Substitutions in a minibinder against a Bacteroidota ATP-dependent zinc protease

The surface that the binder covered on this ATP-dependent zinc protease from Bacteroidota was made mostly of strands and their connecting loops, with a bit of helix at one edge. It mixed hydrophobic side chains with charges of both signs. The binder, 80 residues long, met it with its first and third helices and nearby loops.

Target sequence: MAKKREKKVIGTVDTIDFIGLQLDDVPCKIDTGAQTSSLHCSNVRVIEKDGQEFLTFRMLDPSHEQYNKKKFVFDNFTERKIKNSFGSFEYRYVIRTKVRLFGQTLTCEFTLADRERMRYPVLLGKKLLKGRYVVDVSQRNLNAKFKKAT

Starting binder sequence: DEDEDDARELRRIATMEFINQLNRSGDPDDPEAIREAREAYEKAMKKYKKDDSNWPSFDALIDIFLDDDDDDAFRRRHRQ

All structures and outcomes here were computed, not measured, with each substitution's effect inferred from a predicted complex. Each trial was made on, and compared with, the best design up to that point, called the template.

The first trial combined arginine 8 to isoleucine, proline 56 to asparagine and phenylalanine 65 to leucine. Here the substitutions lowered predicted binding and were dropped. In the template, the binder's Arg8 had grazed target Asn76, its loop residue Pro56 had rested on target Phe54, and its third-helix Phe65 had lain against target Lys71, also making a backbone hydrogen bond to it. The variant could not be placed reliably, and no single substitution could be blamed.

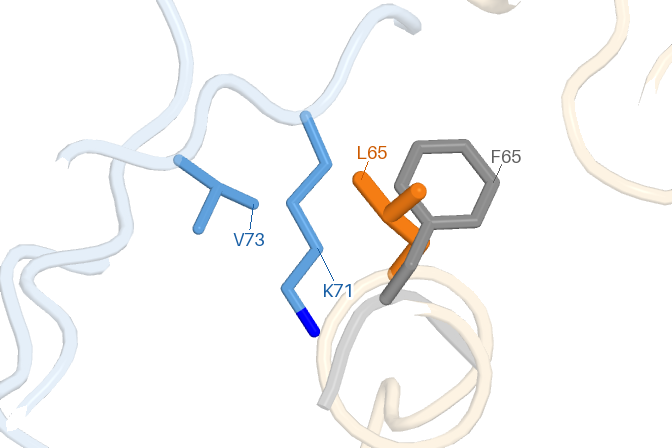
Phenylalanine 65 to leucine near target Lys71 and Val73, with the old side chain gray, the new one orange and target residues blue. Only one of the repeated predictions is pictured each time, with dashes for its possible hydrogen bonds; a bond that most other predictions lack is treated as absent in the text.

What asparagine 20 to threonine produced in the next trial was essentially unaltered predicted binding. On the first helix, the asparagine had leaned on target Gln22, and the threonine hydrogen-bonded to it instead, while binder Asp69 lost touch with target Asn43. Either small polar side chain seemed to suit the glutamine, and the template stayed.

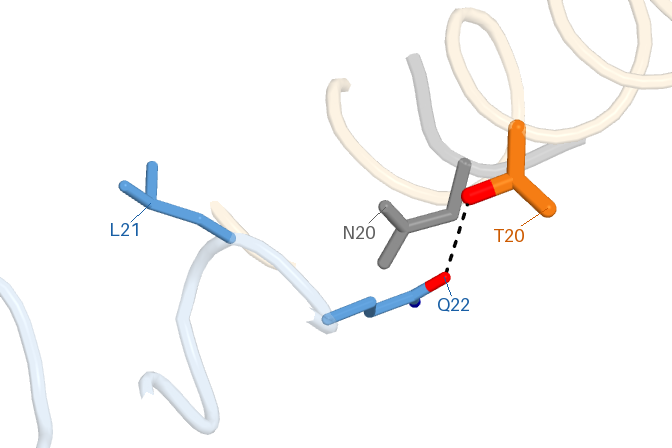
Asparagine 20 to threonine, with target Leu21 and Gln22.

There was reason to expect that alanine 60 to arginine made binding weaker, so it was set aside. The alanine, on the third helix, had sat against target Lys49, whereas the variant had no dependable placement. A long, positive side chain may have been crowded there or repelled by the lysine.

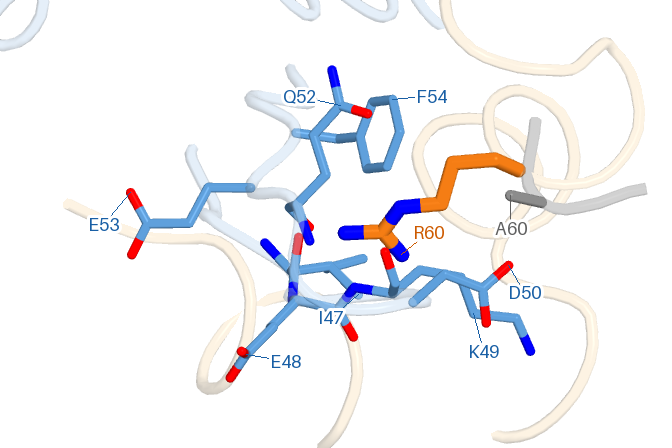
Alanine 60 to arginine, laid onto the earlier design's pose, near target Lys49, Asp50 and Phe54.

Phenylalanine 65 to aspartate rendered the modelled binder less sticky toward the target and was not kept. The ring had covered target Lys71, and without it the position of the binder was uncertain. Although aspartate could in principle pair with lysine, both replacements tried here removed the ring, which suggested that a broad nonpolar face mattered more than an opposite charge.

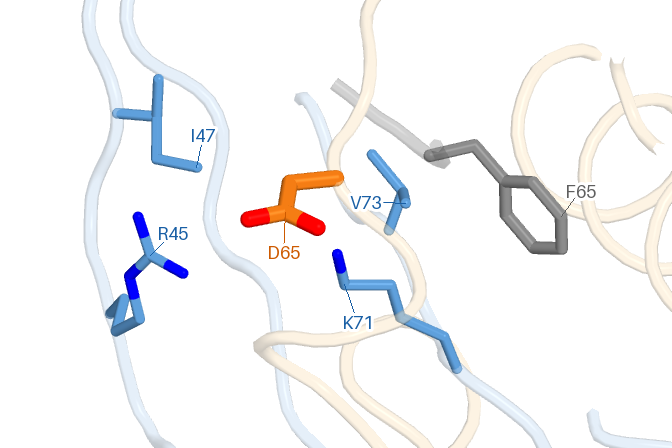
Phenylalanine 65 to aspartate, laid onto the earlier design's pose, near target Arg45, Ile47, Lys71 and Val73.

Within the binder's first helix, the threonine 15 to isoleucine change increased predicted affinity. Threonine had only brushed target Val73 and Asp75, while isoleucine settled against Asp75. The larger branched side chain probably filled a gap, as even a charged neighbor offers carbon atoms to rest on. This variant became the template.

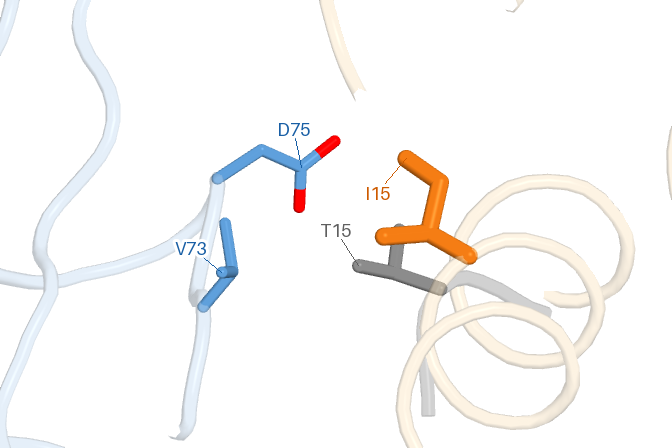
Threonine 15 to isoleucine, with target Val73 and Asp75.

The following trial paired arginine 8 to asparagine with isoleucine 64 to valine, which raised predicted binding. Neither residue at binder position 8 held a lasting contact. On the third helix, valine kept all of isoleucine's partners, target Ile47, Lys49, Phe54 and Val73, and the backbone hydrogen bond to Lys71. Binder Ile19 also reached target Phe72, and binder Leu61 met target Phe54. A smaller side chain may have let the helices seat more closely, but the two substitutions were never separated, and both entered the template.

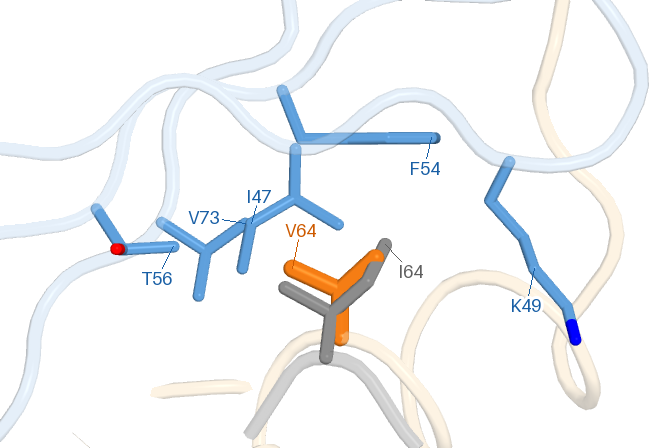
Isoleucine 64 to valine among target Ile47, Lys49, Phe54, Thr56 and Val73.

What arginine 76 to tyrosine yielded was about the same computed binding. This binder loop position had no persistent partner, and the tyrosine merely skimmed target Arg115, apparently too little to matter. Arginine was retained.

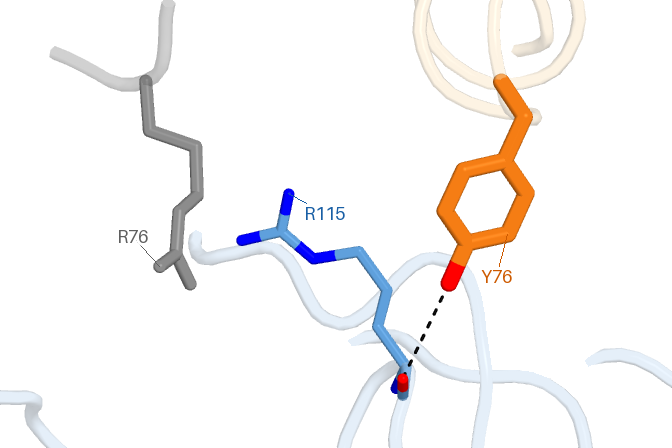
Arginine 76 to tyrosine near target Arg115, with the old binder laid onto the new pose.

Serine 57 to arginine was expected to make binding neither stronger nor weaker. In the loop before the third helix, serine had scarcely reached target Asp50. Arginine formed a salt bridge with it, and binder Met16 picked up target Leu21. Exposed charge pairs compete with water, which may be why the bridge brought no clear gain. The template was unchanged.

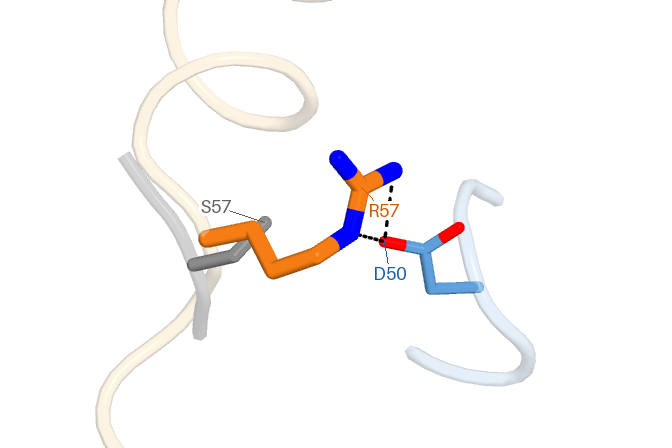
Serine 57 to arginine, with target Asp50.

Alanine 60 to threonine made the binder stickier in the prediction and was carried forward. In the current template, alanine had fallen just short of target Lys49, Asp50 and Phe54. Threonine fitted against all three and hydrogen-bonded to Asp50, and binder Asn54 gained a backbone hydrogen bond to target Gln52. Unlike arginine, a compact, neutral side chain with both a methyl and a hydroxyl seemed to match this mixed site.

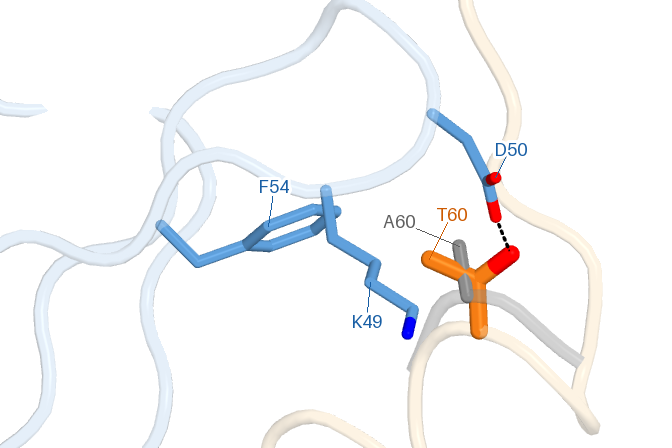
Alanine 60 to threonine, with target Lys49, Asp50 and Phe54.

Within the binder, glutamate 9 to leucine, arginine 12 to serine and aspartate 67 to valine together increased modelled affinity. On the first helix, Leu9 found target Thr107 where glutamate had had no regular partner, and Ser12 gave up arginine's hold on target Asn76, only grazing it and its neighbors. In a binder loop, Val67 kept aspartate's contact with target Ile47 and its backbone hydrogen bond to Lys71, offering the isoleucine a more hydrophobic partner. The binder shifted, bringing its Arg11 against target Asp75 and moving its Met16 off target Gly20 and onto Phe72 and Val73. The credit could not be divided, and all three joined the template.

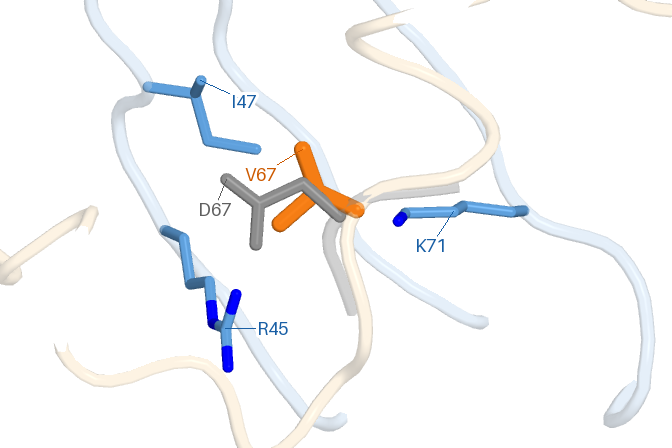
Aspartate 67 to valine, with target Arg45, Ile47 and Lys71.

Isoleucine 13 to methionine kept predicted binding steady and was not adopted. The longer first-helix side chain lay against target Lys98, which isoleucine had hardly reached. Binder Ser12 and Glu17 gained contacts with target Phe74 and Gln22, respectively, but binder Asn20 lost its hydrogen bond to the backbone of target Gly20, so the changes may have cancelled.

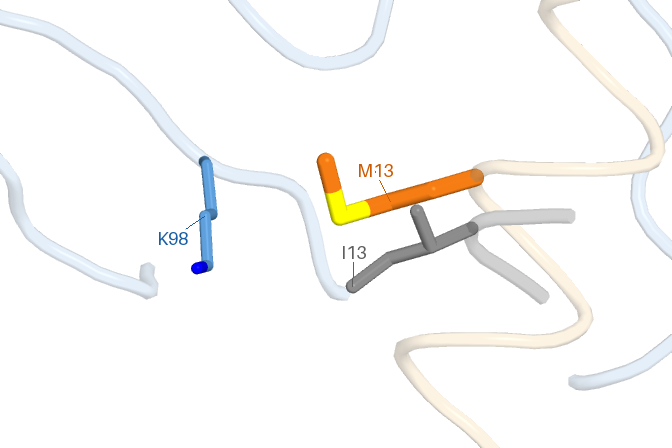
Isoleucine 13 to methionine, with target Lys98.

What aspartate 68 to proline gave was much the same predicted binding. This binder loop residue hydrogen-bonded to target Arg45 through its backbone, and proline preserved the bond, so the side chain seemed to matter little. Binder Phe74 slipped off target Ile47, and the template stayed.

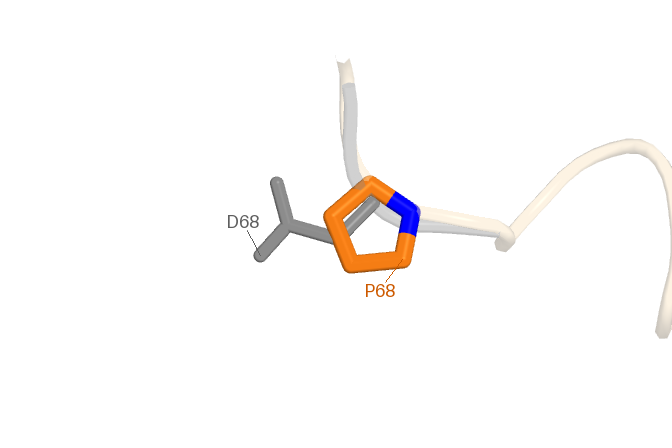
Aspartate 68 to proline, with no target residue near enough to be drawn.

There was reason to expect that arginine 11 to lysine, isoleucine 19 to leucine and asparagine 20 to serine, all on the first helix, made binding far weaker. Binder Lys11 kept the salt bridge to target Asp75, and binder Leu19 touched target Phe72 as well as Val73. Serine, however, lost asparagine's hydrogen bond to the backbone of target Gly20 and nearly left Gln22. Binder Leu9 also came off target Thr107, and binder Met16 off target Val73 and Phe74. Conservative substitutions had together apparently unseated the helix, and none was kept.

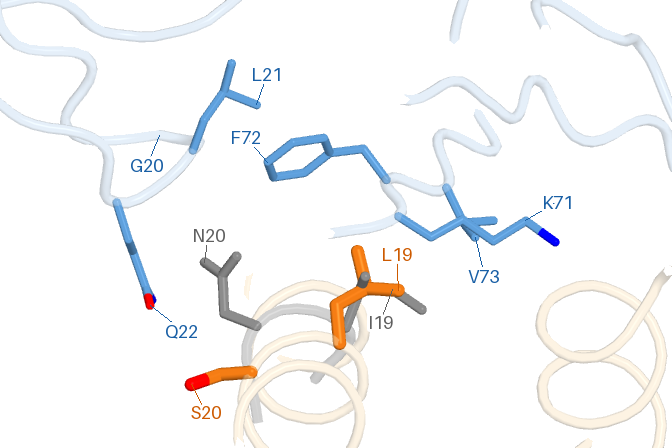
Isoleucine 19 to leucine and asparagine 20 to serine, with target Gly20 to Gln22 and Lys71 to Val73.

Isoleucine 13 to valine with arginine 77 to alanine left the modelled binder less sticky, and both were discarded. Valine lost a faint contact with target Lys98, and alanine removed a salt bridge from the binder's final loop to target Glu53. Binder Phe74 left target Ile47, though binder Asp72 paired with target Arg45. The missing Glu53 bridge was a plausible cause, but was not tested alone.

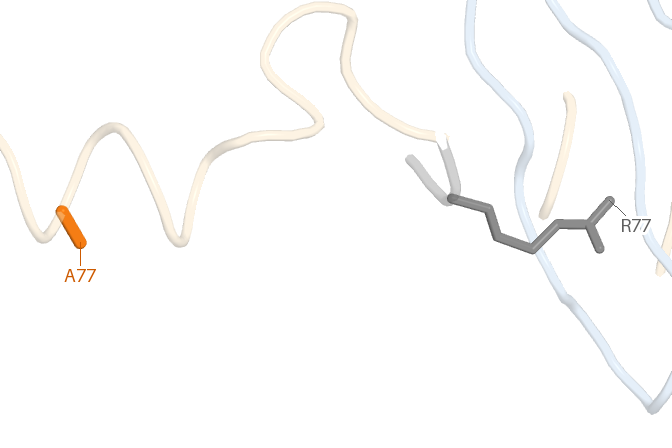
Arginine 77 to alanine, with the old binder laid onto the new pose and no target residue close enough to show.

Within the third helix, the aspartate 63 to glutamate change did not appreciably alter predicted affinity. Both acids lay against target Lys49 and formed a salt bridge with it, although binder Thr60 no longer pressed on target Asp50. The flexible lysine seemed to accept either length, and aspartate remained.

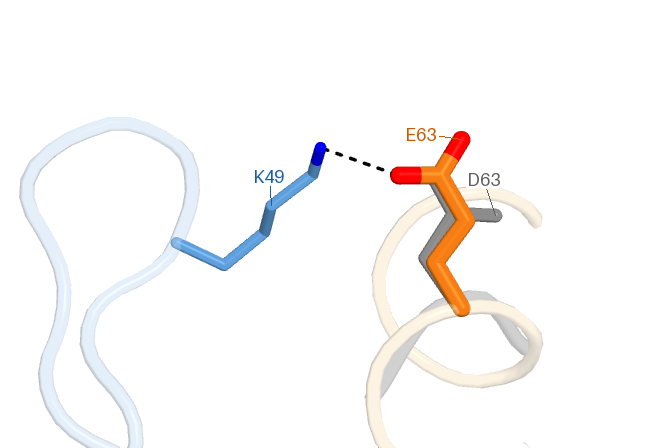
Aspartate 63 to glutamate, with target Lys49.

The next trial combined asparagine 20 to threonine, phenylalanine 74 to tyrosine and arginine 77 to isoleucine, which sharply lowered predicted binding and were rejected. Binder Thr20 still touched target Gln22 but lacked the hydrogen bond to Gly20, and binder Tyr74 stayed on target Ile47. Isoleucine traded arginine's bridge to target Glu53 for contact with Val46 and a backbone hydrogen bond to Tyr93. Threonine 20 had been harmless on the starting design and both variants lacking Arg77 fared worse, which cast suspicion on that loss without proving it, since the template had changed.

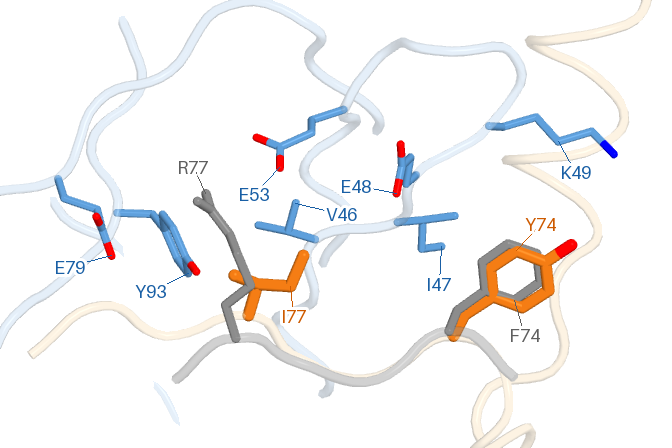
Phenylalanine 74 to tyrosine and arginine 77 to isoleucine, near target Val46, Ile47, Glu53 and Tyr93.

What methionine 16 to isoleucine produced was far weaker predicted binding. From the first helix, methionine had spanned target Leu21, Phe72, Val73 and Phe74, whereas isoleucine reached only Leu21. Binder Asn54 also drew back from target Gln52. This hydrophobic patch appeared to need the reach of a long, flexible side chain, and methionine was retained.

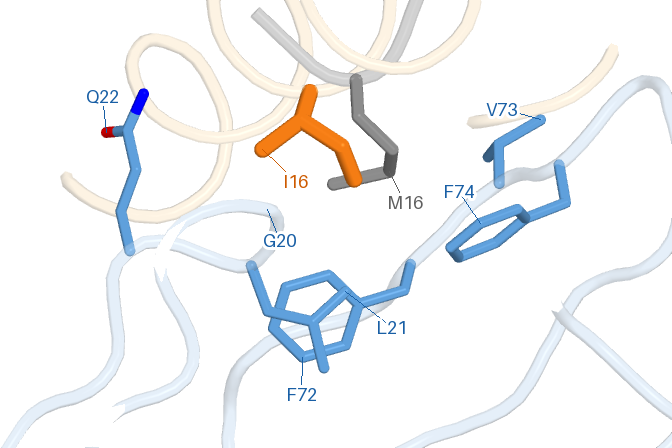
Methionine 16 to isoleucine, with target Leu21, Phe72, Val73 and Phe74.

Threonine 60 to aspartate was expected to make binding weaker and was dropped. The aspartate still met target Lys49 and Asp50, but lost Phe54 and replaced the hydrogen bond to Asp50 with a close approach of like charges. Binder Asn54 again eased off target Gln52. With both Lys49 and Asp50 nearby, either charge probably met some repulsion, consistent with the arginine trial.

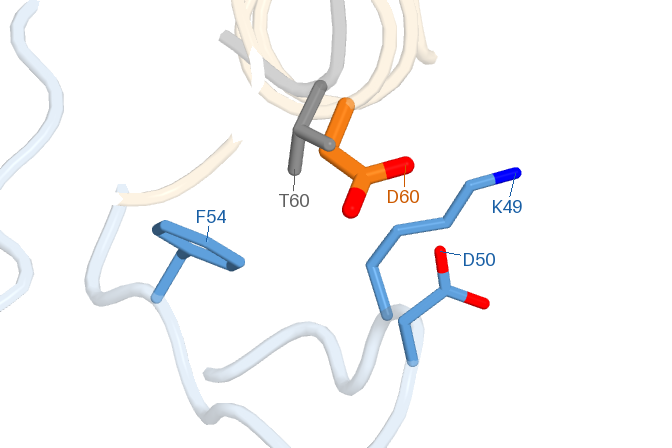
Threonine 60 to aspartate, with target Lys49, Asp50 and Phe54.

Arginine 76 to phenylalanine rendered the binder no more or less sticky in the model. By now this loop arginine lay on target Val44 and Arg45, attracted by Asp114 but close to Arg45's like charge. Phenylalanine shed both charge interactions, kept the two neighbors and added target Tyr93, while binder Arg79 reached target Tyr91. The exchange seemed even, and the template stood.

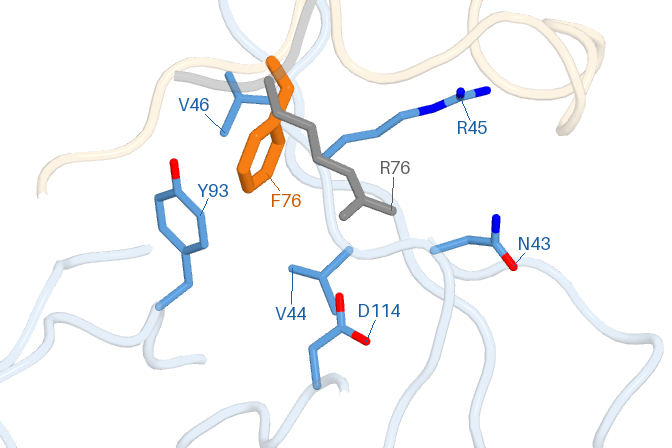
Arginine 76 to phenylalanine, near target Val44, Arg45, Tyr93 and Asp114.

The best design overall therefore carried Asn8, Leu9, Ser12, Ile15, Thr60, Val64 and Val67. It was predicted to bind far better than the starting design, with a confidently modelled interface.

Final binder sequence: DEDEDDANLLRSIAIMEFINQLNRSGDPDDPEAIREAREAYEKAMKKYKKDDSNWPSFDTLIDVFLVDDDDDAFRRRHRQ

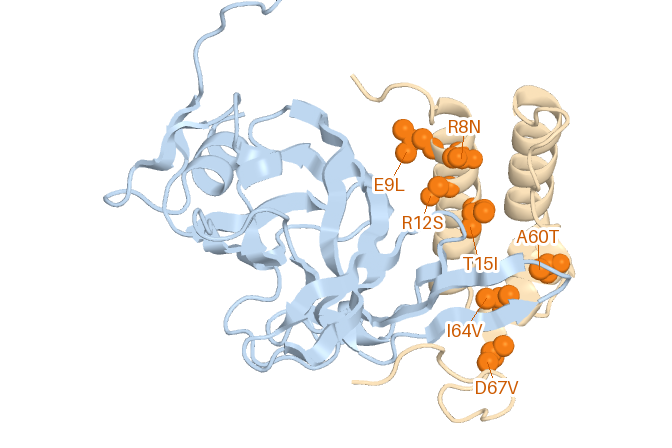
The whole final complex, with the target pale blue, the binder pale orange and side chains that differ from the start as orange spheres.

The predictions favored close, largely nonpolar contact on two patches. On the binder's first helix, that meant a long, flexible residue at 16 across target Leu21 and Phe72 to Phe74, and isoleucine at 15 against target Asp75. On the third helix, it meant a small neutral hydrogen-bond donor at 60 beside target Asp50, a branched hydrophobe at 64 on target Ile47 and Phe54, and a ring at 65 over target Lys71. Binder Leu9 and Val67 extended these patches, though they, like Val64, were favored only in combinations.

Around them, the favored design kept binder Arg11 with target Asp75, Asn20 with target Gly20 and Gln22, an acid at 63 with target Lys49, and Arg77 with target Glu53, although the evidence for needing any one was indirect. Single substitutions at binder positions 13, 57, 68 and 76 made little difference. The predictions argued against a charge at 60, an acid at 65 and a shorter, branched residue at 16, and less firmly against removing Arg77 or altering several first-helix contacts to similar residues at once.